# Shaping a helical minibinder against epidermal growth factor receptor substrate 15-like 1

The site on this protein, epidermal growth factor receptor substrate 15-like 1 from Mirini, poses a mixed chemical problem. Its helices and strands expose nonpolar side chains among acidic and basic ones, so a 63-residue minibinder must cover an oily surface while accommodating both kinds of charge. All structures and binding effects described here come from computation, and none is measured.

Target sequence: MVLDLVIRDALESVAKIKCTEPNEDQMLVKLEQERKGDVDRVRNQIDDAEREIATLNESLRDLEESLNSKTLALEEKKNQLITKSSELEAIREDAKKNDEKLAKLRERKLKACSEFSVTDVAALEDTKMKLHVCCTLTGVHFNSSDESVSSGYVANAATSQVKLFDISGLPRKEAAKKIWETIEKTTALHFV

Starting binder: GERIIRWLEDLIEEVREFLRELRRLLRSPGVSPRDKRVIRIFIEIFEFYLRKAEEMVEELRRR

Predicted complex (target, then binder):
Amino acid sequence: MVLDLVIRDALESVAKIKCTEPNEDQMLVKLEQERKGDVDRVRNQIDDAEREIATLNESLRDLEESLNSKTLALEEKKNQLITKSSELEAIREDAKKNDEKLAKLRERKLKACSEFSVTDVAALEDTKMKLHVCCTLTGVHFNSSDESVSSGYVANAATSQVKLFDISGLPRKEAAKKIWETIEKTTALHFV
Amino acid sequence: GERIIRWLEDLIEEVREFLRELRRLLRSPGVSPRDKRVIRIFIEIFEFYLRKAEEMVEELRRR
């Protein structure tokens, strides 16, 4: 709104009044009051609009911040999902490989059992029983994955001691002596 | 005294019987080479134990 046009229009009205009677002064005062009221109303409308714009700009800023926060959280969750999906695939593949190993071992066991006589099965079970007794009495355990019988440990529950041994390349008598010495180490108690 | 000696002698005889069972397993054709190797090592371990127990009885009898 151009305030200069309103002022100019008011000045033209005053110049015209110089040629008229006193009643014209009252009309000029009324016109000025109406113009001032109109200007004030327009100023209030502008002020209200400016406050609305400021409120909307603040809301827009808040929404933009919220959007950015949610976008970052979404991206983080996407990355976590990718990581967890990759971990699940690795676990599934390992499980598949283990299932294949178990199937092959079961097939080998069935084939071996079909070739064994009843006497051979009885000897195997007697051997397992006797070896279990040996382990229980001495606390000596050989590593089960080692076909060469090169290492193991001695566990003594009474002393809560566990000692490792390695008998690689030793004749059986020297291996037995080393294991016996390991047993003695697990039974040693210090009394004061 | 005499009860302890008798108890040790009973234990020695039990270990001797167990050693005979382990040696019998070594002659069995159904026992794997790995298990035979383990059995031989346990035989030697129990022979050490047996020798020490027999020495203890002999020492106690000299009293």

Each round is compared with the parent sequence, the best design up to that point.

## Round 1

Given R37->E, V38->I and E44->D in the binder's second helix, the model expects essentially unaltered binding. E37 loses the hydrogen bond to the backbone of target E147, and I38 no longer reaches target L131. D44 gives up target A176 but forms a salt bridge with K173 as well as R172. Gains and losses may cancel, and the parent sequence stays.

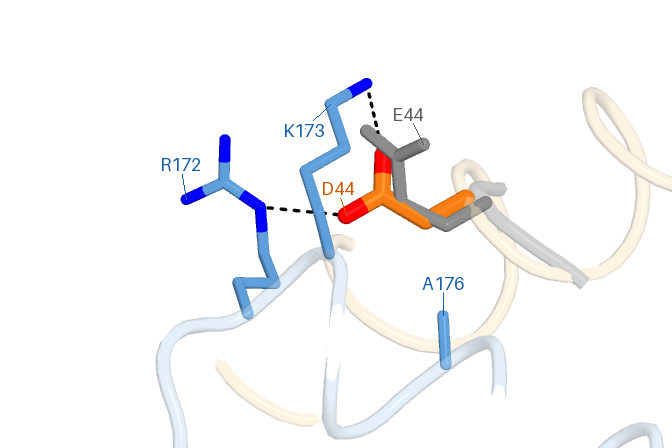
E44->D beside target R172, K173 and A176, with the old side chain gray, the new one orange and target residues blue. Each close-up shows one of several predicted models, with close polar atoms joined by dashes; the discussion ignores those that don't recur across predictions.

## Round 2

The loop mutation G30->H is probably indistinguishable from the parent sequence in predicted binding. Glycine only grazes target D120 and A123, whereas histidine lies against both and hydrogen-bonds to D120. That bond may merely replace bonds to water, and the mutation is not kept.

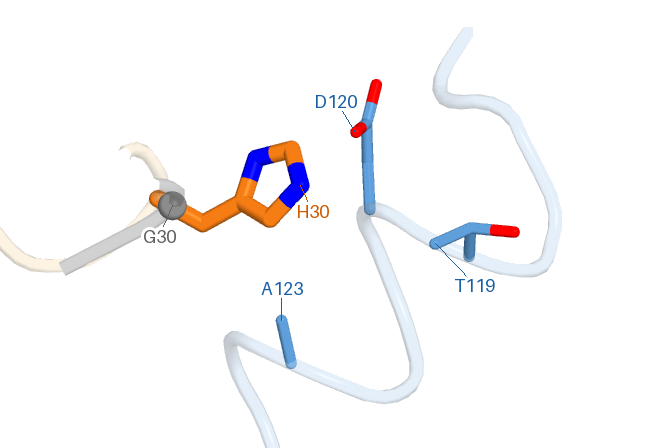
G30->H with target T119, D120 and A123.

## Round 3

The binder bearing E21->D, I39->R and I41->V is predicted to bind far worse, with no reliable bound structure. In the parent sequence, E21 touches target K130, I39 brushes T127 and L131, and I41 meets F142. Shortened side chains and a new charge beside a leucine are both plausible causes.

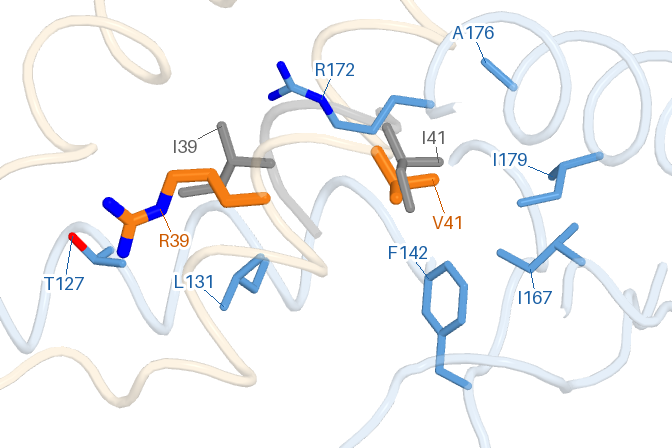
I41->V and I39->R with target residues including T127, L131 and F142.

## Round 4

The F42->L, K52->Y variant is expected to bind worse and is dropped. Binder F42 normally nestles among target L131, C134, T138, V140 and F142, while K52 lies along W180. Leucine may fill that nonpolar pocket less fully, but the variant's placement is uncertain and the two effects cannot be separated.

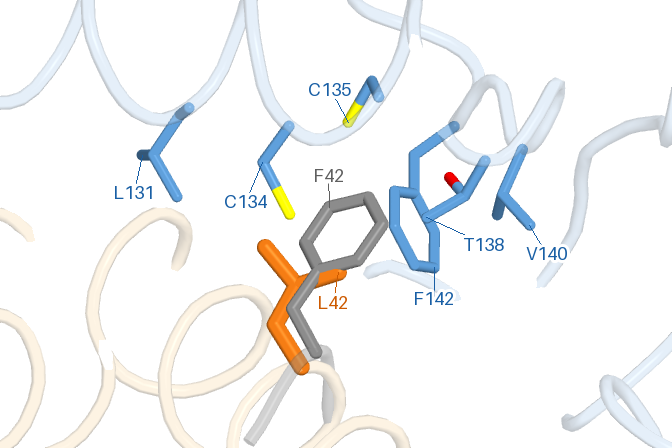
F42->L among target L131, C134, T138, V140 and F142.

## Round 5

With E44->R and F46->T, the model expects greatly diminished binding and finds no convincing arrangement. The first mutation replaces a salt-bridge partner of target R172 with a like charge. The second removes the ring covering target C134, L137 and T138. Either could account for the loss.

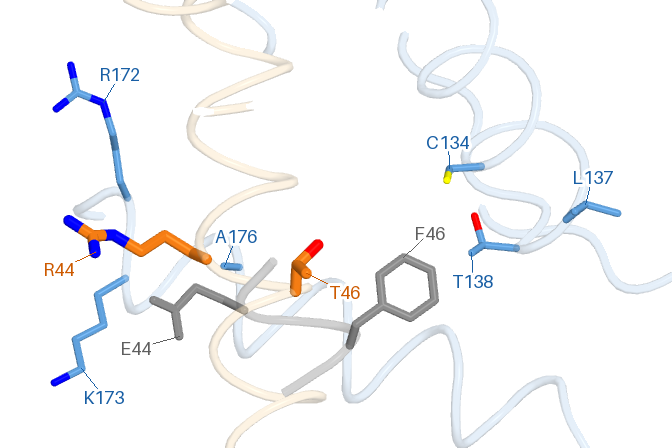
E44->R and F46->T with target C134, L137, T138, R172, K173 and A176.

## Round 6

Combining I39->T, F42->L and K52->Y gives a complex predicted to be far looser, with an unresolved geometry. It differs from the round 4 variant only at binder position 39. The larger drop tentatively suggests that a small polar residue is unwelcome beside target L131.

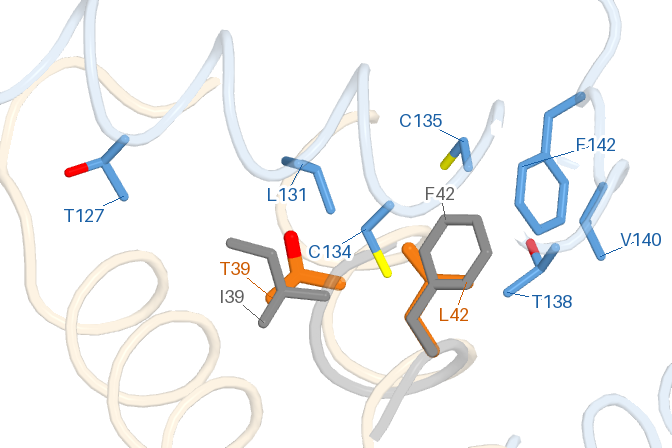
F42->L and I39->T with target residues including T127, L131, C134 and F142.

## Round 7

The binder carrying V31->N, F42->H and E44->N is modelled as binding worse, and its position on the target is unreliable. V31 had only skimmed target T127. The likelier costs are a polar ring in the pocket by target V140 and F142, and the loss of the charge that paired with R172.

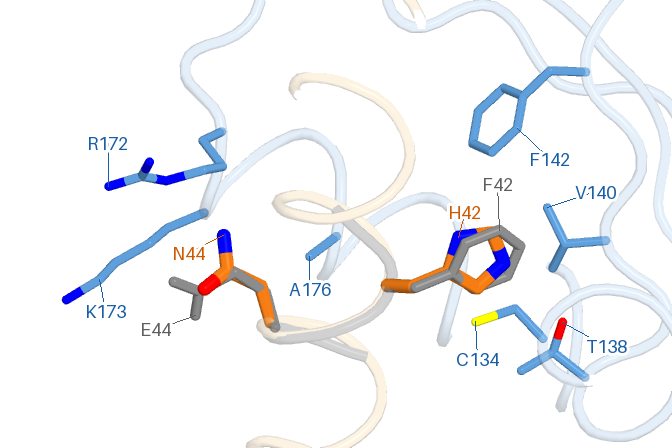
F42->H and E44->N with target residues including C134, V140, F142 and R172.

## Round 8

The V38->M, R40->E variant is predicted to bind better and becomes the parent sequence. M38 retains valine's contacts with target L131, F142 and V149. R40 had placed a positive charge against target R172, where E40 now forms a salt bridge. Binder R37 also gains hydrogen bonds to the backbone of target V149, I167 and L170, while binder F46 loses L137. Turning repulsion into attraction is the simplest explanation, although neither mutation is tested alone.

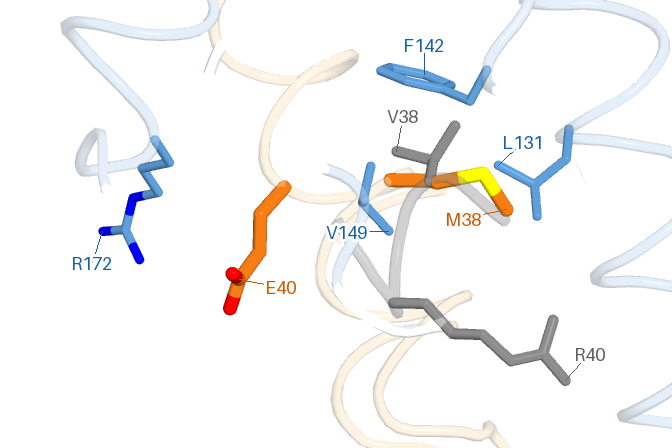
V38->M and R40->E with target L131, F142, V149 and R172.

## Round 9

Given L11->V and F42->E, the model expects much weaker binding and cannot place the binder with confidence. Binder L11 makes no lasting target contact, although it may support the fold. Glutamate at 42 would bring a charge into the pocket lined by target L131, C134 and V140, which is probably costly.

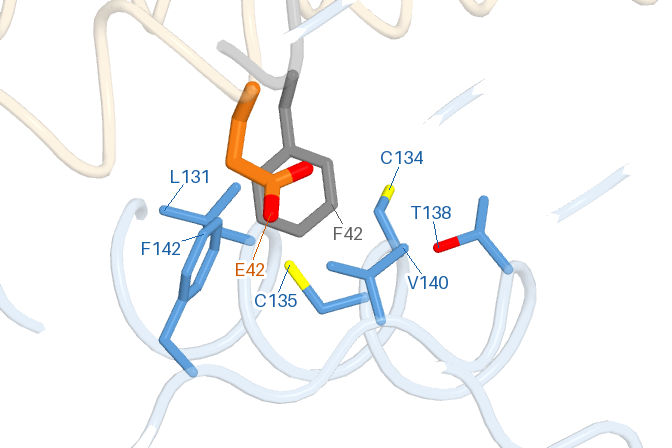
F42->E among target L131, C134, C135, T138, V140 and F142.

## Round 10

R3->Q, in the first helix, leaves predicted binding about level with the parent sequence and is not adopted. Neither side chain engages the target consistently. Binder I41 loses its contact with target R172, to no evident effect.

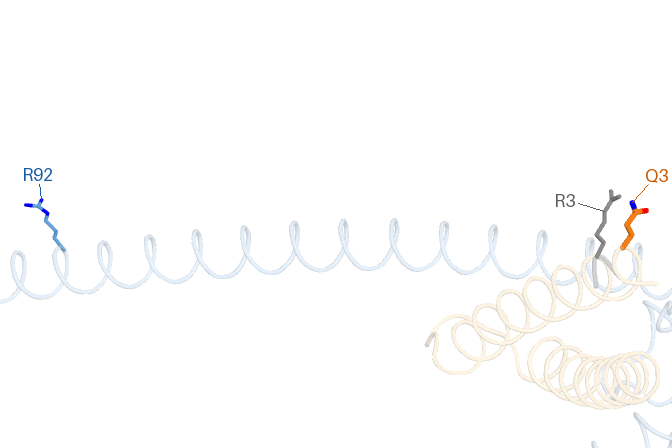
R3->Q with target R92.

## Round 11

The binder bearing D35->A and I45->P is expected to hold the target far less well, and no dependable complex emerges. D35 had touched target T127 and L131 and formed a salt bridge with K128, while I45 had covered A176, I179 and W180. Beyond these losses, proline lacks a backbone NH and may distort the main binding helix.

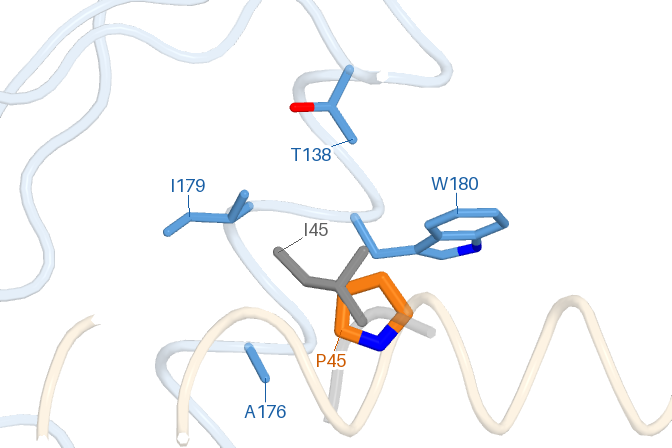
I45->P with target T138, A176, I179 and W180.

## Round 12

The G30->V variant is predicted to bind better and is carried forward. Glycine only grazes target L124, whereas valine rests against D120. Binder I41 again loses target R172. Valine may stiffen the loop or fit this edge compactly, but the contacts do not explain why it helps when histidine, on an earlier parent sequence, did not.

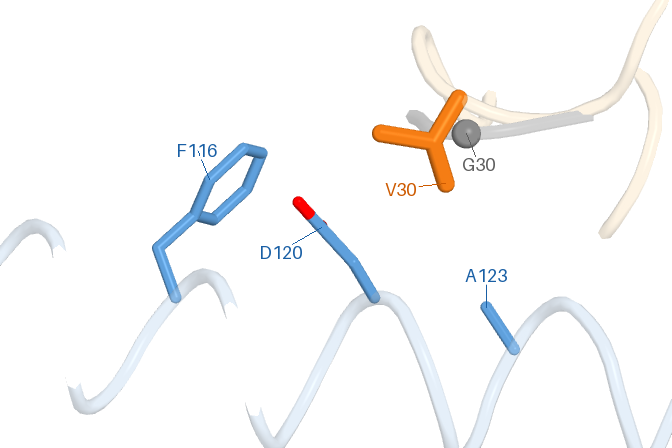
G30->V with target F116, D120 and A123.

## Round 13

With F42->E alone, the model expects diminished binding. Phenylalanine reaches target L131, C134, C135, V140 and F142, while glutamate retains only C134. This isolates one mutation from round 9 and supports the inference that the pocket needs nonpolar bulk. The parent sequence stands.

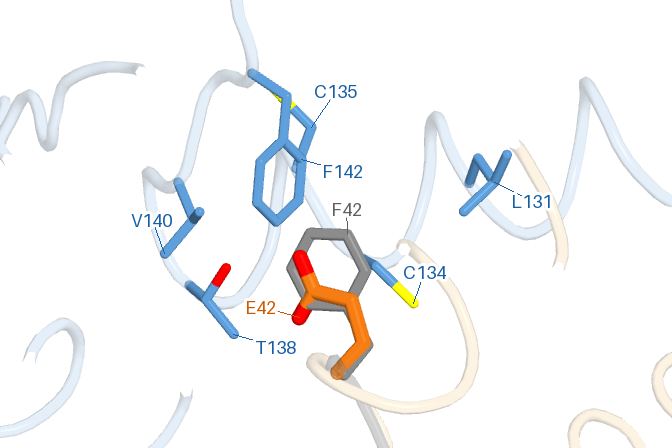
F42->E with target L131, C134, C135, T138, V140 and F142.

## Round 14

The pair I41->L and E44->D is probably tighter in the model and defines the new parent sequence. L41 meets the same target residues as isoleucine: F142, A175 and A176. D44 keeps the salt bridge with target R172 but leaves K173. Elsewhere, binder R24 and L25 disengage from target D126, and R37 loses its bond to L170. These contacts do not explain the gain, though leucine's shape or stronger helix preference may contribute.

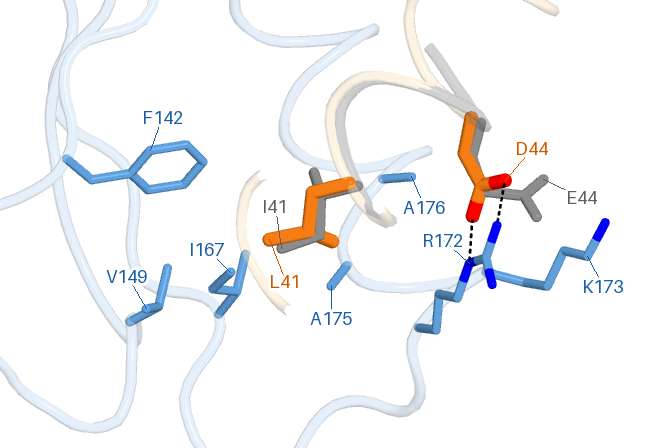
I41->L and E44->D with target residues including F142, R172, A175 and A176.

## Round 15

The binder carrying W7->M and L19->I is predicted to bind about as well as the parent sequence, which is retained. Both positions lie in the first helix, without persistent target contact before or after, so the interface probably changes little.

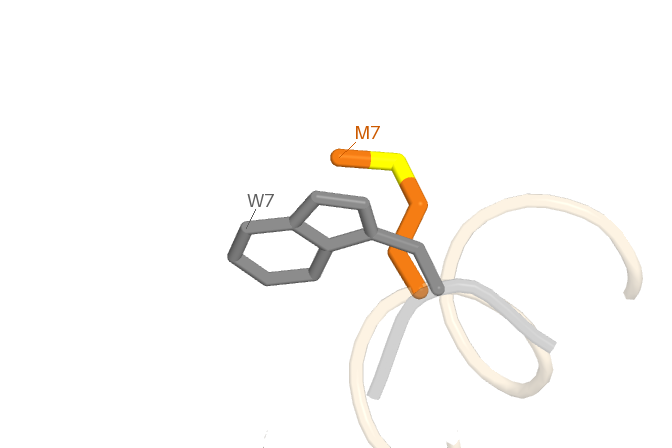
W7->M, with no target residue near enough to be drawn.

## Round 16

The L22->M, I39->M, F42->Y variant is expected to bind better and is kept. M22 preserves the contacts with target K130 and C134, and M39 extends from L131 to T127. Y42 stays in the pocket, losing target T138 but hydrogen-bonding to the backbone of V140. Binder L25 also gains target A123 and D126, and V31 gains T127. Unlike the other replacements at 42, tyrosine keeps the six-membered aromatic ring while adding a hydroxyl. This may help, but the methionines could share the credit.

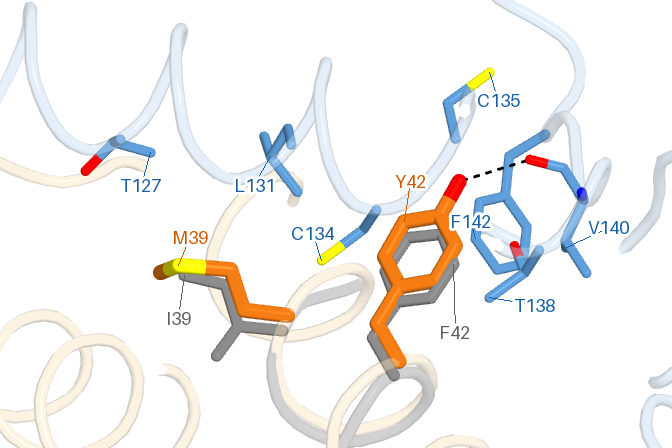
F42->Y and I39->M with target residues including T127, L131, C134, V140 and F142.

## The final design

The round 16 variant is the best overall, with a confidently modelled interface and predicted binding far better than at the start. It carries L22->M, G30->V, V38->M, I39->M, R40->E, I41->L, F42->Y and E44->D.

Final binder: GERIIRWLEDLIEEVREFLREMRRLLRSPVVSPRDKRMMELYIDIFEFYLRKAEEMVEELRRR

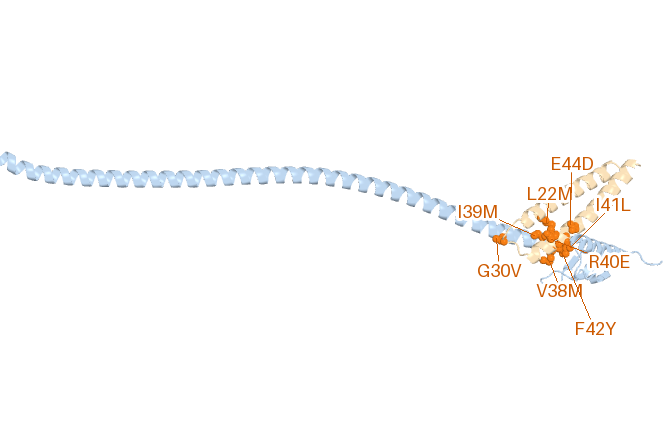
The whole final complex, with the target pale blue, the binder pale orange and the side chains that differ from the start as orange spheres.

## What the target wants

The predictions favor a largely nonpolar second helix, with phenylalanine or tyrosine at binder position 42 filling the pocket around target L131, C134, V140 and F142. Aliphatic side chains at 38, 39, 41 and 45 flank it. Binder F18, M22 and F46 cover target C134, while F48, Y49 and K52 meet W180.

At the margins, the model favors acidic residues at 40 and 44 facing target R172, and valine at 30 beside D120. Binder R34 and R37 supply hydrogen bonds to the backbone of a target loop. Most of these preferences rest on grouped mutations or modelled contacts, and only positions 30 and 42 are probed singly within the interface.

The clearest feature to avoid is a negative charge at 42. Less certainly, the predictions disfavor leucine or histidine there, positive charge facing target R172, polar residues at 39 or 46, and proline within the binding helix.